Researcher: The target is a PadR family transcriptional regulator from Actinomycetes.

Target sequence: MDETEWSSGWLRAVLPLVSLSILARGEAHGYVILRTLGSLGFGSVKGGTLYPFLARQQELGLVDHRWEIDSPGPARKVFWLTDRGRREFERLASEWRRLNTTVASALSHPTSEMEKK

Starting binder: SEKEEARKFLLQLVDYLYEDGLEEMYEIVSRELGRPVSTPEELRAAVENLPNRDEIDFIFFDLEELYYESQQ

Backbone model:
Amino acid sequence: MDETEWSSGWLRAVLPLVSLSILARGEAHGYVILRTLGSLGFGSVKGGTLYPFLARQQELGLVDHRWEIDSPGPARKVFWLTDRGRREFERLASEWRRLNTTVASALSHPTSEMEKK
Amino acid sequence: SEKEEARKFLLQLVDYLYEDGLEEMYEIVSRELGRPVSTPEELRAAVENLPNRDEIDFIFFDLEELYYESQQ
């Protein structure tokens, strides 16, 4: 098992937040999003997962796209957050910070307190 | 339409891959469609017959990745 790989349950839970966080920094081509996910330890996310996920975000009105045709080579699909997408990203980020704190607290509590009942 | 725009740009990308001799595109499309596609005529026909934008976008992404990596 690759030490940088996360279990599929964790990946599915955080993919919306992490993918939206990439777009919160600016618009990006799909390939750039995929590479960035890999550099963050989500290398198991492949194109067959990313594009259907982006399509779902477009259906929800969180992400939009355009075709970029003003560069040499074939047209490229560029994605960005809509206003609704930015609000949802900020909401998810806030909730994740609270969840992360809660889990960290739970992991540090002594089990002897649970046994006292 | 968004579907027909996506189809147009996928056909364009296929032309770039063909001009560059990137024959891996046939294996990629064959895998995605679950059937053999091995000639330029078969590939163009397959793209023309894709039924929805999601399938077009999925193939586009895989072929774009092939093209982009070939340019490095």
């Amino acid at each position: 098992m690759d030490e940088t790989e996360w279990s599929s349950g964790w990946l599915r839970a955080v993919l919306p937040l992490v993918s939206l966080s990439i777009l919160a920094r600016g618009e990006a081509h799909g390939y750039v999003i995929l590479r960035t996910l890999g550099s963050l330890g989500f290398g198991s996310v492949k194109g067959g997962t990313l594009y259907p996920f982006l399509a779902r975000q477009q259906e929800l009105g969180l992400v939009d796209h355009r075709w970029e045709i003003d560069s040499p080579g074939p047209a490229r699909k560029v994605f960005w957050l809509t206003d609704r997408g930015r609000r949802e990203f900020e909401r998810l980020a806030s909730e994740w910070r609270r969840l992360n704190t809660t889990v960290a607290s739970a992991l540090s509590h002594p089990t002897s307190e649970m046994e006292k009942k | 339409s968004e579907k027909e725009e996506a189809r147009k740009f996928l056909l364009q990308l296929v032309d770039y891959l063909y001009e560059d001799g990137l024959e891996e595109m046939y294996e990629i499309v064959s895998r995605e469609l679950g059937r053999p596609v091995s000639t330029p005529e078969e590939l163009r026909a397959a793209v023309e017959n894709l039924p929805n934008r999601d399938e077009i976008d999925f193939i586009f992404f895989d072929l774009e990745e092939l093209y982009y990596e070939s340019q490095q």

Every structure and binding effect discussed here is computed rather than measured.

What does the first round, D57W in the binder's fourth helix, do?

Modeller: The modelled interaction stays about the same. Aspartate forms a salt bridge with target K77, whereas tryptophan lies against target Y51, W67 and K77. Binder R53 gains a hydrogen bond to target Y51, while binder Y16 loses its bond to the target's G73 backbone. Gains and losses may cancel. The starting design remains the reference, the best design so far, on which the next round builds.

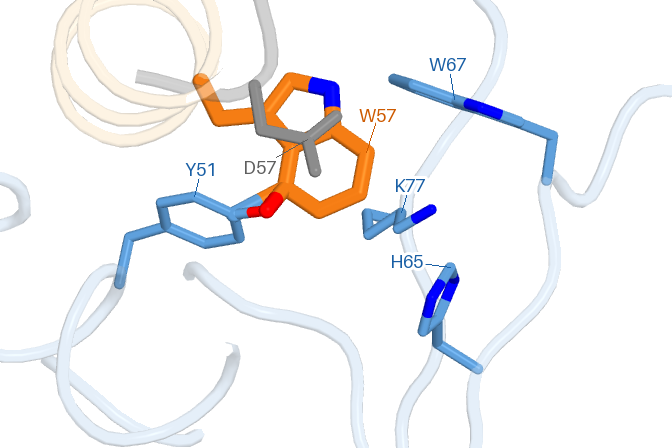
Binder D57W beside target Y51, H65, W67 and K77, with the old side chain gray, the new one orange and target residues blue. The close-ups each come from a single predicted structure, whose polar contacts are dashed; the text counts only contacts that most of the models share.

Researcher: What about D62M, on the same helix?

Modeller: That makes the modelled interaction much stronger. Aspartate has no lasting contact, but methionine settles against target G47 and G48. Glycines leave the backbone exposed, which plausibly suits a flexible, nonpolar partner. Binder F61 also reaches target L54 and F79, and binder E65 meets target L34. D62M is carried into the new reference.

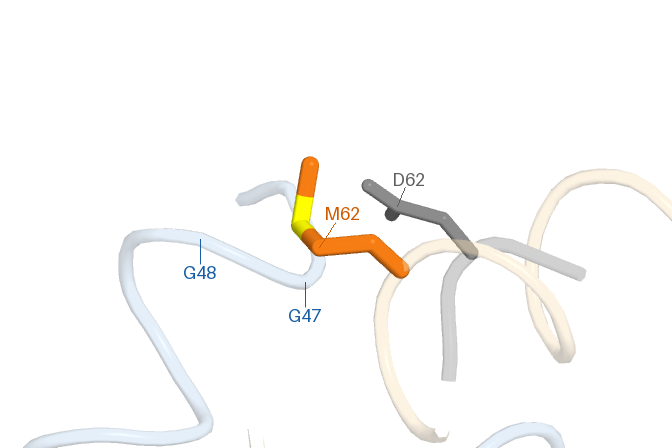
Binder D62M with target G47 and G48.

Researcher: And Y67Q, further along helix 4?

Modeller: The modelled interaction gets weaker. Tyrosine rests on target P74, which glutamine only grazes. Aromatic rings often pair well with proline, so losing that pairing is a likely cause. The tyrosine stays.

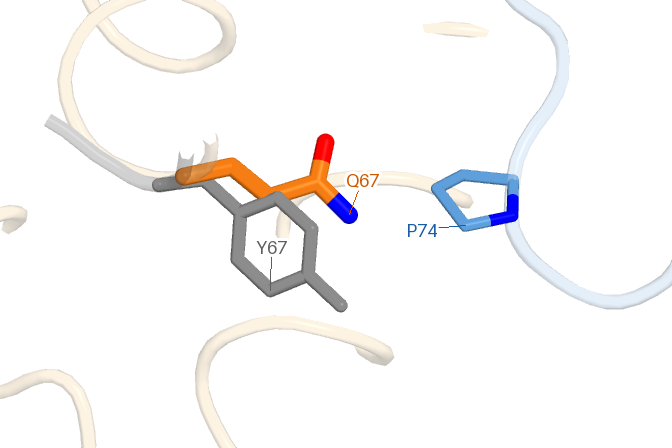
Binder Y67Q with target P74.

Researcher: How does Y67M fare at that position?

Modeller: It also weakens the modelled interaction and is dropped. Methionine still lies against target P74, so contact alone doesn't explain the result. Taken with the glutamine, it suggests that a flat ring fits here better than a flexible chain.

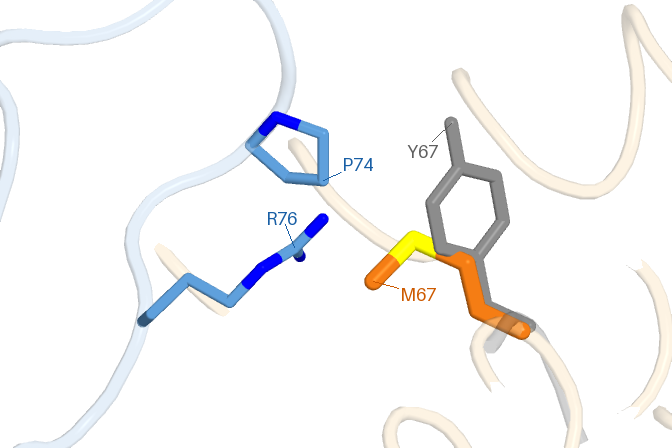
Binder Y67M with target P74 and R76.

Researcher: Back at binder position 62, what follows from M62N?

Modeller: A weaker modelled interaction. Asparagine hydrogen-bonds to the backbone of target G48, but gives up methionine's packing on target G47 and G48. A polar group must shed water to make such a bond, which may leave too little benefit. The reference keeps methionine.

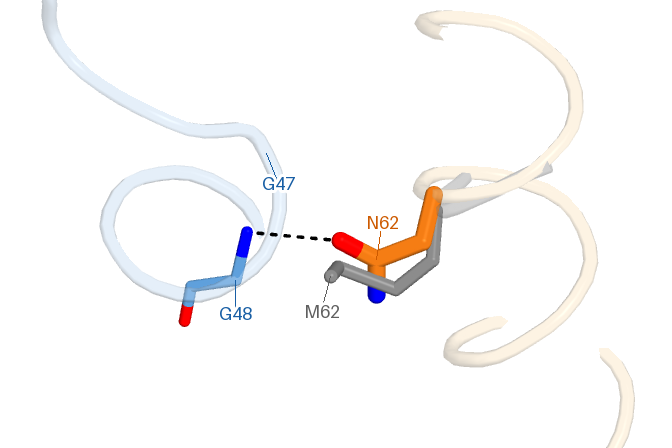
Binder M62N with target G47 and G48.

Researcher: What does F9P do in the binder's first helix?

Modeller: The modelled interaction weakens, so proline is not kept. Phenylalanine spans target W67, I69 and A75, of which proline retains only W67. Binder E5 loses its own contact with that tryptophan, though binder Y68 picks up target H29. Proline lacks a backbone amide hydrogen and may distort the helix, so its smaller size need not be the cause.

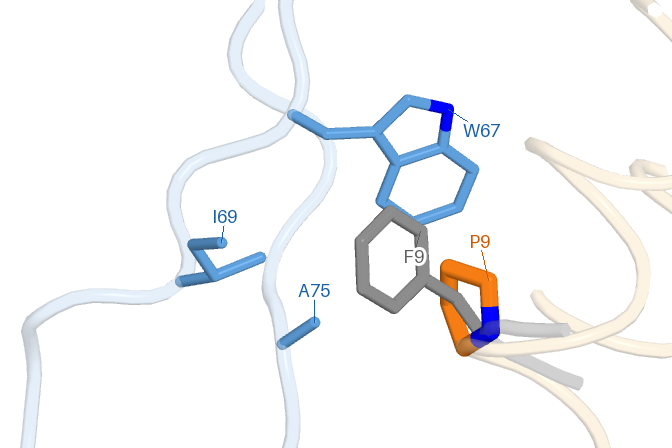
Binder F9P with target W67, I69 and A75.

Researcher: And the charge reversal E64K in helix 4?

Modeller: The modelled interaction becomes far weaker, and the binder can no longer be placed reliably. Glutamate only brushes target G30, Y31, R76 and K77. Lysine may be repelled by the target's positive R76 and K77, but there is no dependable structure to check that against. Glutamate is retained.

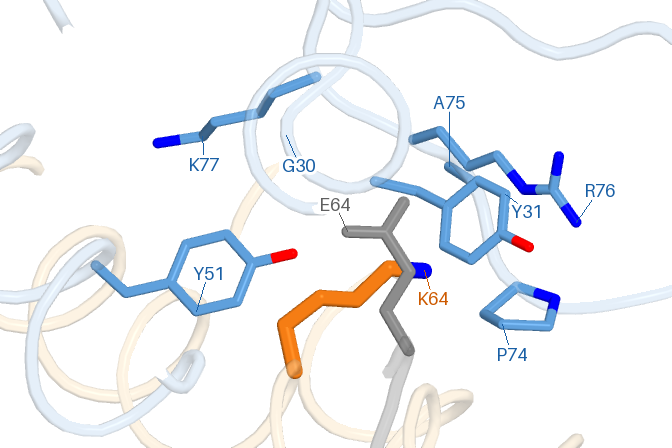
Binder E64K with target G30, Y31, Y51, P74, A75, R76 and K77.

Researcher: The next round combines F61V and Y67A, both in helix 4. What happens?

Modeller: The modelled interaction weakens sharply, leaving no trustworthy bound arrangement. In the reference, binder F61 nestles among target G30, L34, G47, L50, Y51, L54 and F79, while binder Y67 covers target P74. Smaller side chains probably leave that largely nonpolar pocket underfilled and the proline less covered. Their shares of the loss can't be separated, and neither is kept.

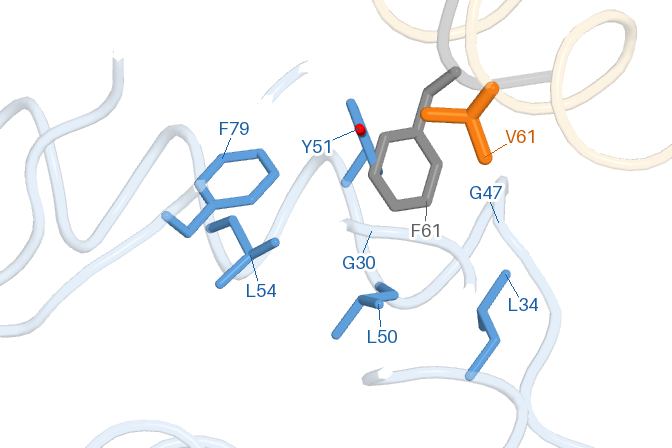
Binder F61V with target G30, L34, G47, L50, Y51, L54 and F79.

Researcher: What about E5Q together with F9A, in helix 1?

Modeller: The modelled interaction gets stronger, and both join D62M in the reference. Glutamine lies against target W67 as glutamate does. Alanine keeps target W67 and I69 but lets go of A75. Binder E2 gains a hydrogen bond to target H65, and binder A6 and K8 meet target W67 and I69 respectively, although binder Y68 leaves target R76. Less bulk may let the helix sit closer, but neither substitution can be credited alone.

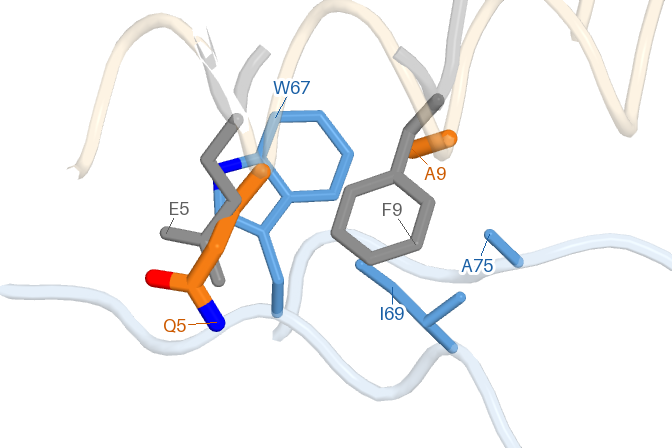
Binder F9A and E5Q with target W67, I69 and A75.

Researcher: How do D54P and E69W fare, at opposite ends of helix 4?

Modeller: Together they give a much weaker modelled interaction, with no reliable placement of the binder. In the reference, binder D54 hardly reaches target Y51, while binder E69 both hydrogen-bonds to and leans on target Y31. Proline could disturb the helix, and tryptophan could spoil that bond or crowd the site. Either or both may be responsible, and the pair is discarded.

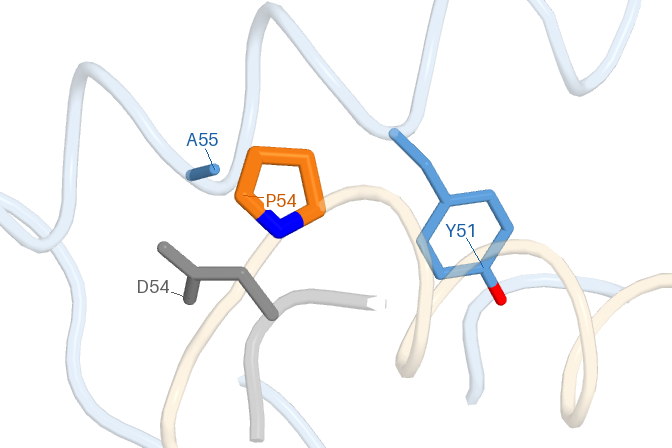
Binder D54P with target Y51 and A55.

Researcher: And Y18T in helix 1 with F60H in helix 4?

Modeller: The modelled interaction is essentially unchanged, so the reference stands. Binder position 18 has no consistent target contact either way. At binder position 60, histidine keeps phenylalanine's packing on target W67 and R76, and swaps packing on target A75 for a bond to its backbone. Binder Y68 gains target P74 and R76, perhaps offsetting contacts that helix 1 loses with target W67 and I69.

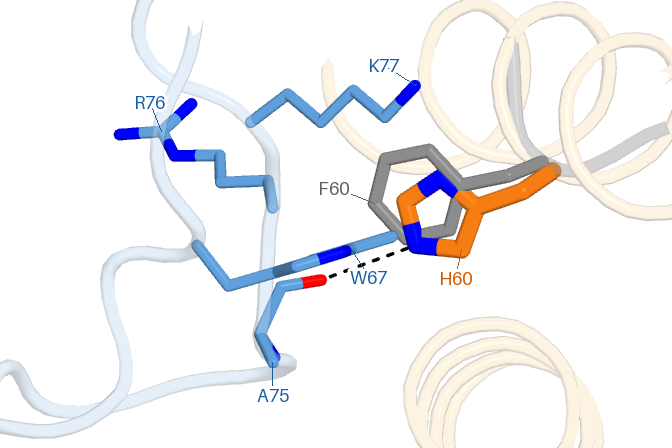
Binder F60H with target W67, A75, R76 and K77.

Researcher: What comes of E65G in helix 4?

Modeller: It weakens the modelled interaction and is left behind. Glutamate rests on target L34 and hydrogen-bonds to the target's G47 backbone, whereas glycine merely skims target Y31. New contacts elsewhere, including a bond from binder Q72 to target R35, apparently don't compensate. Glycine's flexibility may also destabilize the helix.

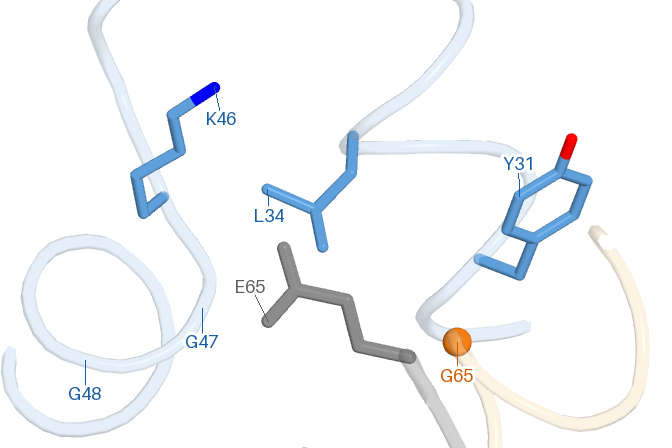
Binder E65G with target Y31, L34, K46, G47 and G48.

Researcher: Next are L13K in helix 1 and D57N in helix 4. What is the result?

Modeller: The modelled interaction is weaker, despite new hydrogen bonds. Lysine preserves leucine's contact with target P74 and bonds to the target's A75 backbone. Asparagine bonds to target Y51 and K77 but forfeits the salt bridge. Binder F61 also loses target L54, and binder E64 its bond to target H29. Removing a negative charge and adding a positive one may be unfavorable near this basic stretch of the target, though the effects aren't isolated. Neither goes forward.

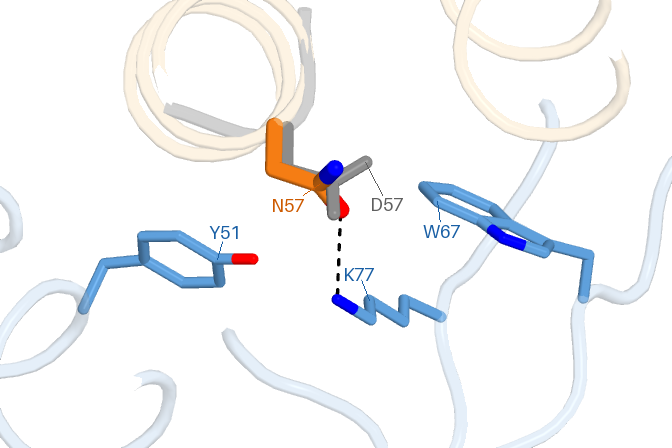
Binder D57N with target Y51, W67 and K77.

Researcher: What does K8R do in helix 1?

Modeller: The modelled interaction holds level. Both side chains lie against target I69, probably through their hydrocarbon stems, so the different charged tip may matter little. The reference keeps lysine.

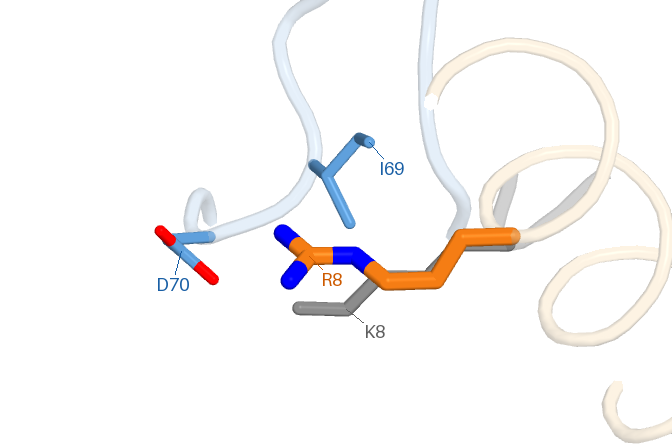
Binder K8R with target I69 and D70.

Researcher: And F58Y in helix 4?

Modeller: There is no appreciable change in the modelled interaction. Either ring sits against target G48 and Y51, and the added hydroxyl finds no new partner there. The shared ring seems to be what counts, and phenylalanine stays.

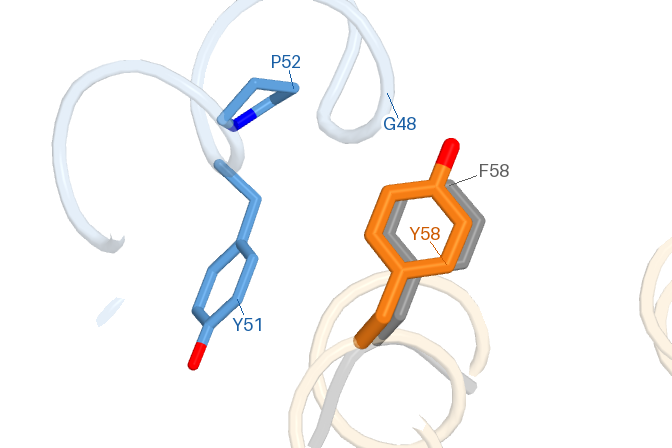
Binder F58Y with target G48, Y51 and P52.

Researcher: How about A9M in helix 1 with D57V in helix 4?

Modeller: The modelled interaction gets far weaker, and both are dropped. Methionine touches target W67 and A75 instead of W67 and I69, while binder E2, A6 and K8 lose their respective contacts with target H65, W67 and I69. Valine touches target K77 but has neither the salt bridge nor aspartate's packing on target Y51. Renewed bulk may push helix 1 away, though the lost charge could contribute too.

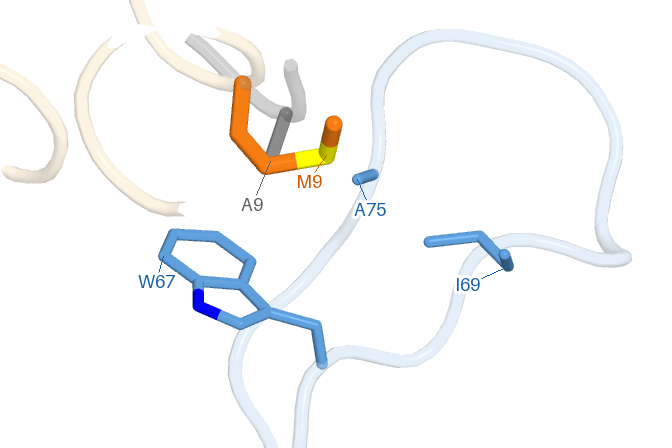
Binder A9M with target W67, I69 and A75.

Researcher: What happens when F58Y and F60H are combined in helix 4?

Modeller: The modelled interaction comes out much as before, leaving the reference in place. Tyrosine keeps target G48 and Y51, while histidine keeps target W67 and R76 and bonds to the A75 backbone. Binder K8, A9 and Q12 lose contacts with target I69, possibly balanced by binder M62 meeting target G47 and binder E64 engaging the target's Y31 backbone and R76.

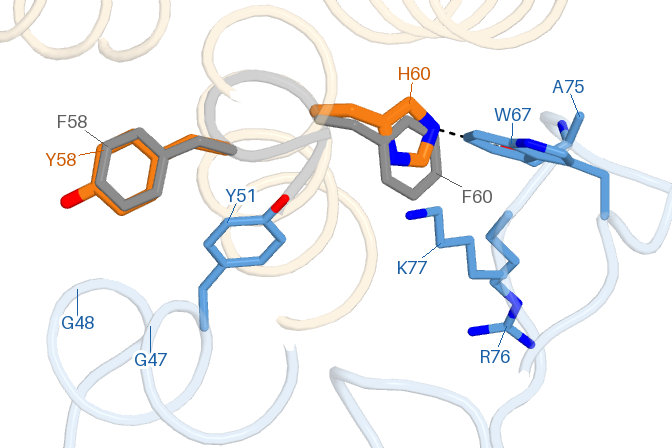
Binder F60H and F58Y with target G47, G48, Y51, W67, A75, R76 and K77.

Researcher: And F60H alone?

Modeller: Again the modelled interaction is about the same, and the substitution isn't adopted. Histidine stays on target W67 and bonds to the target's A75 backbone, but lacks phenylalanine's packing on target R76, which binder E64 and Y68 now contact. Helix 1 loses contacts with target I69, as in every round with this histidine, suggesting a trade with no net gain.

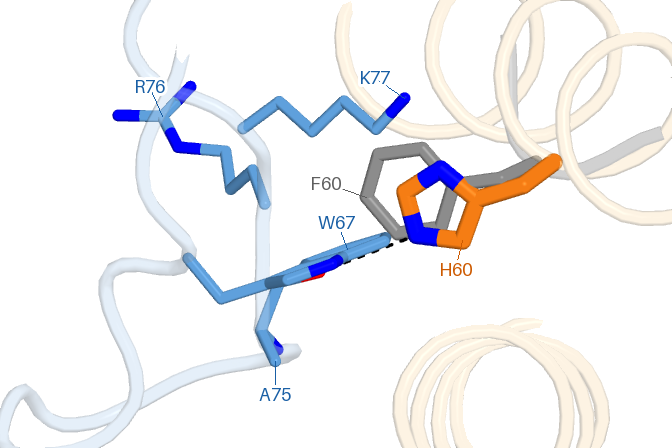
Binder F60H with target W67, A75, R76 and K77.

Researcher: Which design is best overall?

Modeller: The one carrying E5Q, F9A and D62M. Its modelled interaction is much stronger than the starting binder's, and its interface is predicted with confidence.

Final binder: SEKEQARKALLQLVDYLYEDGLEEMYEIVSRELGRPVSTPEELRAAVENLPNRDEIDFIFFMLEELYYESQQ

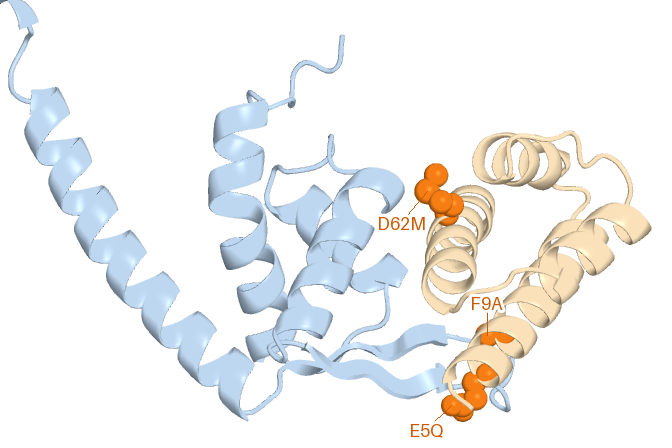
The whole final complex, with the target pale blue, the binder pale orange and side chains that differ from the start as orange spheres.

Researcher: What does this target want from a binder?

Modeller: The predictions favor an aromatic face on helix 4: binder F61 in the pocket lined by target L50, Y51, L54 and F79, and binder Y67 against target P74. Binder position 58 accepts phenylalanine or tyrosine, and position 60 phenylalanine or histidine. At binder position 62, methionine is favored over aspartate or asparagine, although its glycine contacts don't persist in the final model, so its role may be partly indirect.

Around that face, they favor keeping the acidic residues: binder D57 by target K77, binder E64 by target H29, binder E65 by target L34 and G47, and binder E69 by target Y31. The salt bridge is replaceable, since tryptophan does about as well, and the evidence for binder E69 comes from a paired substitution. On helix 1, they favor binder Q5 together with a small A9, along target W67 and I69.

They argue against proline or glycine in the contacting helices, lysine at binder position 64, shrinking the aromatic anchors, and assuming that a new hydrogen bond repays lost packing.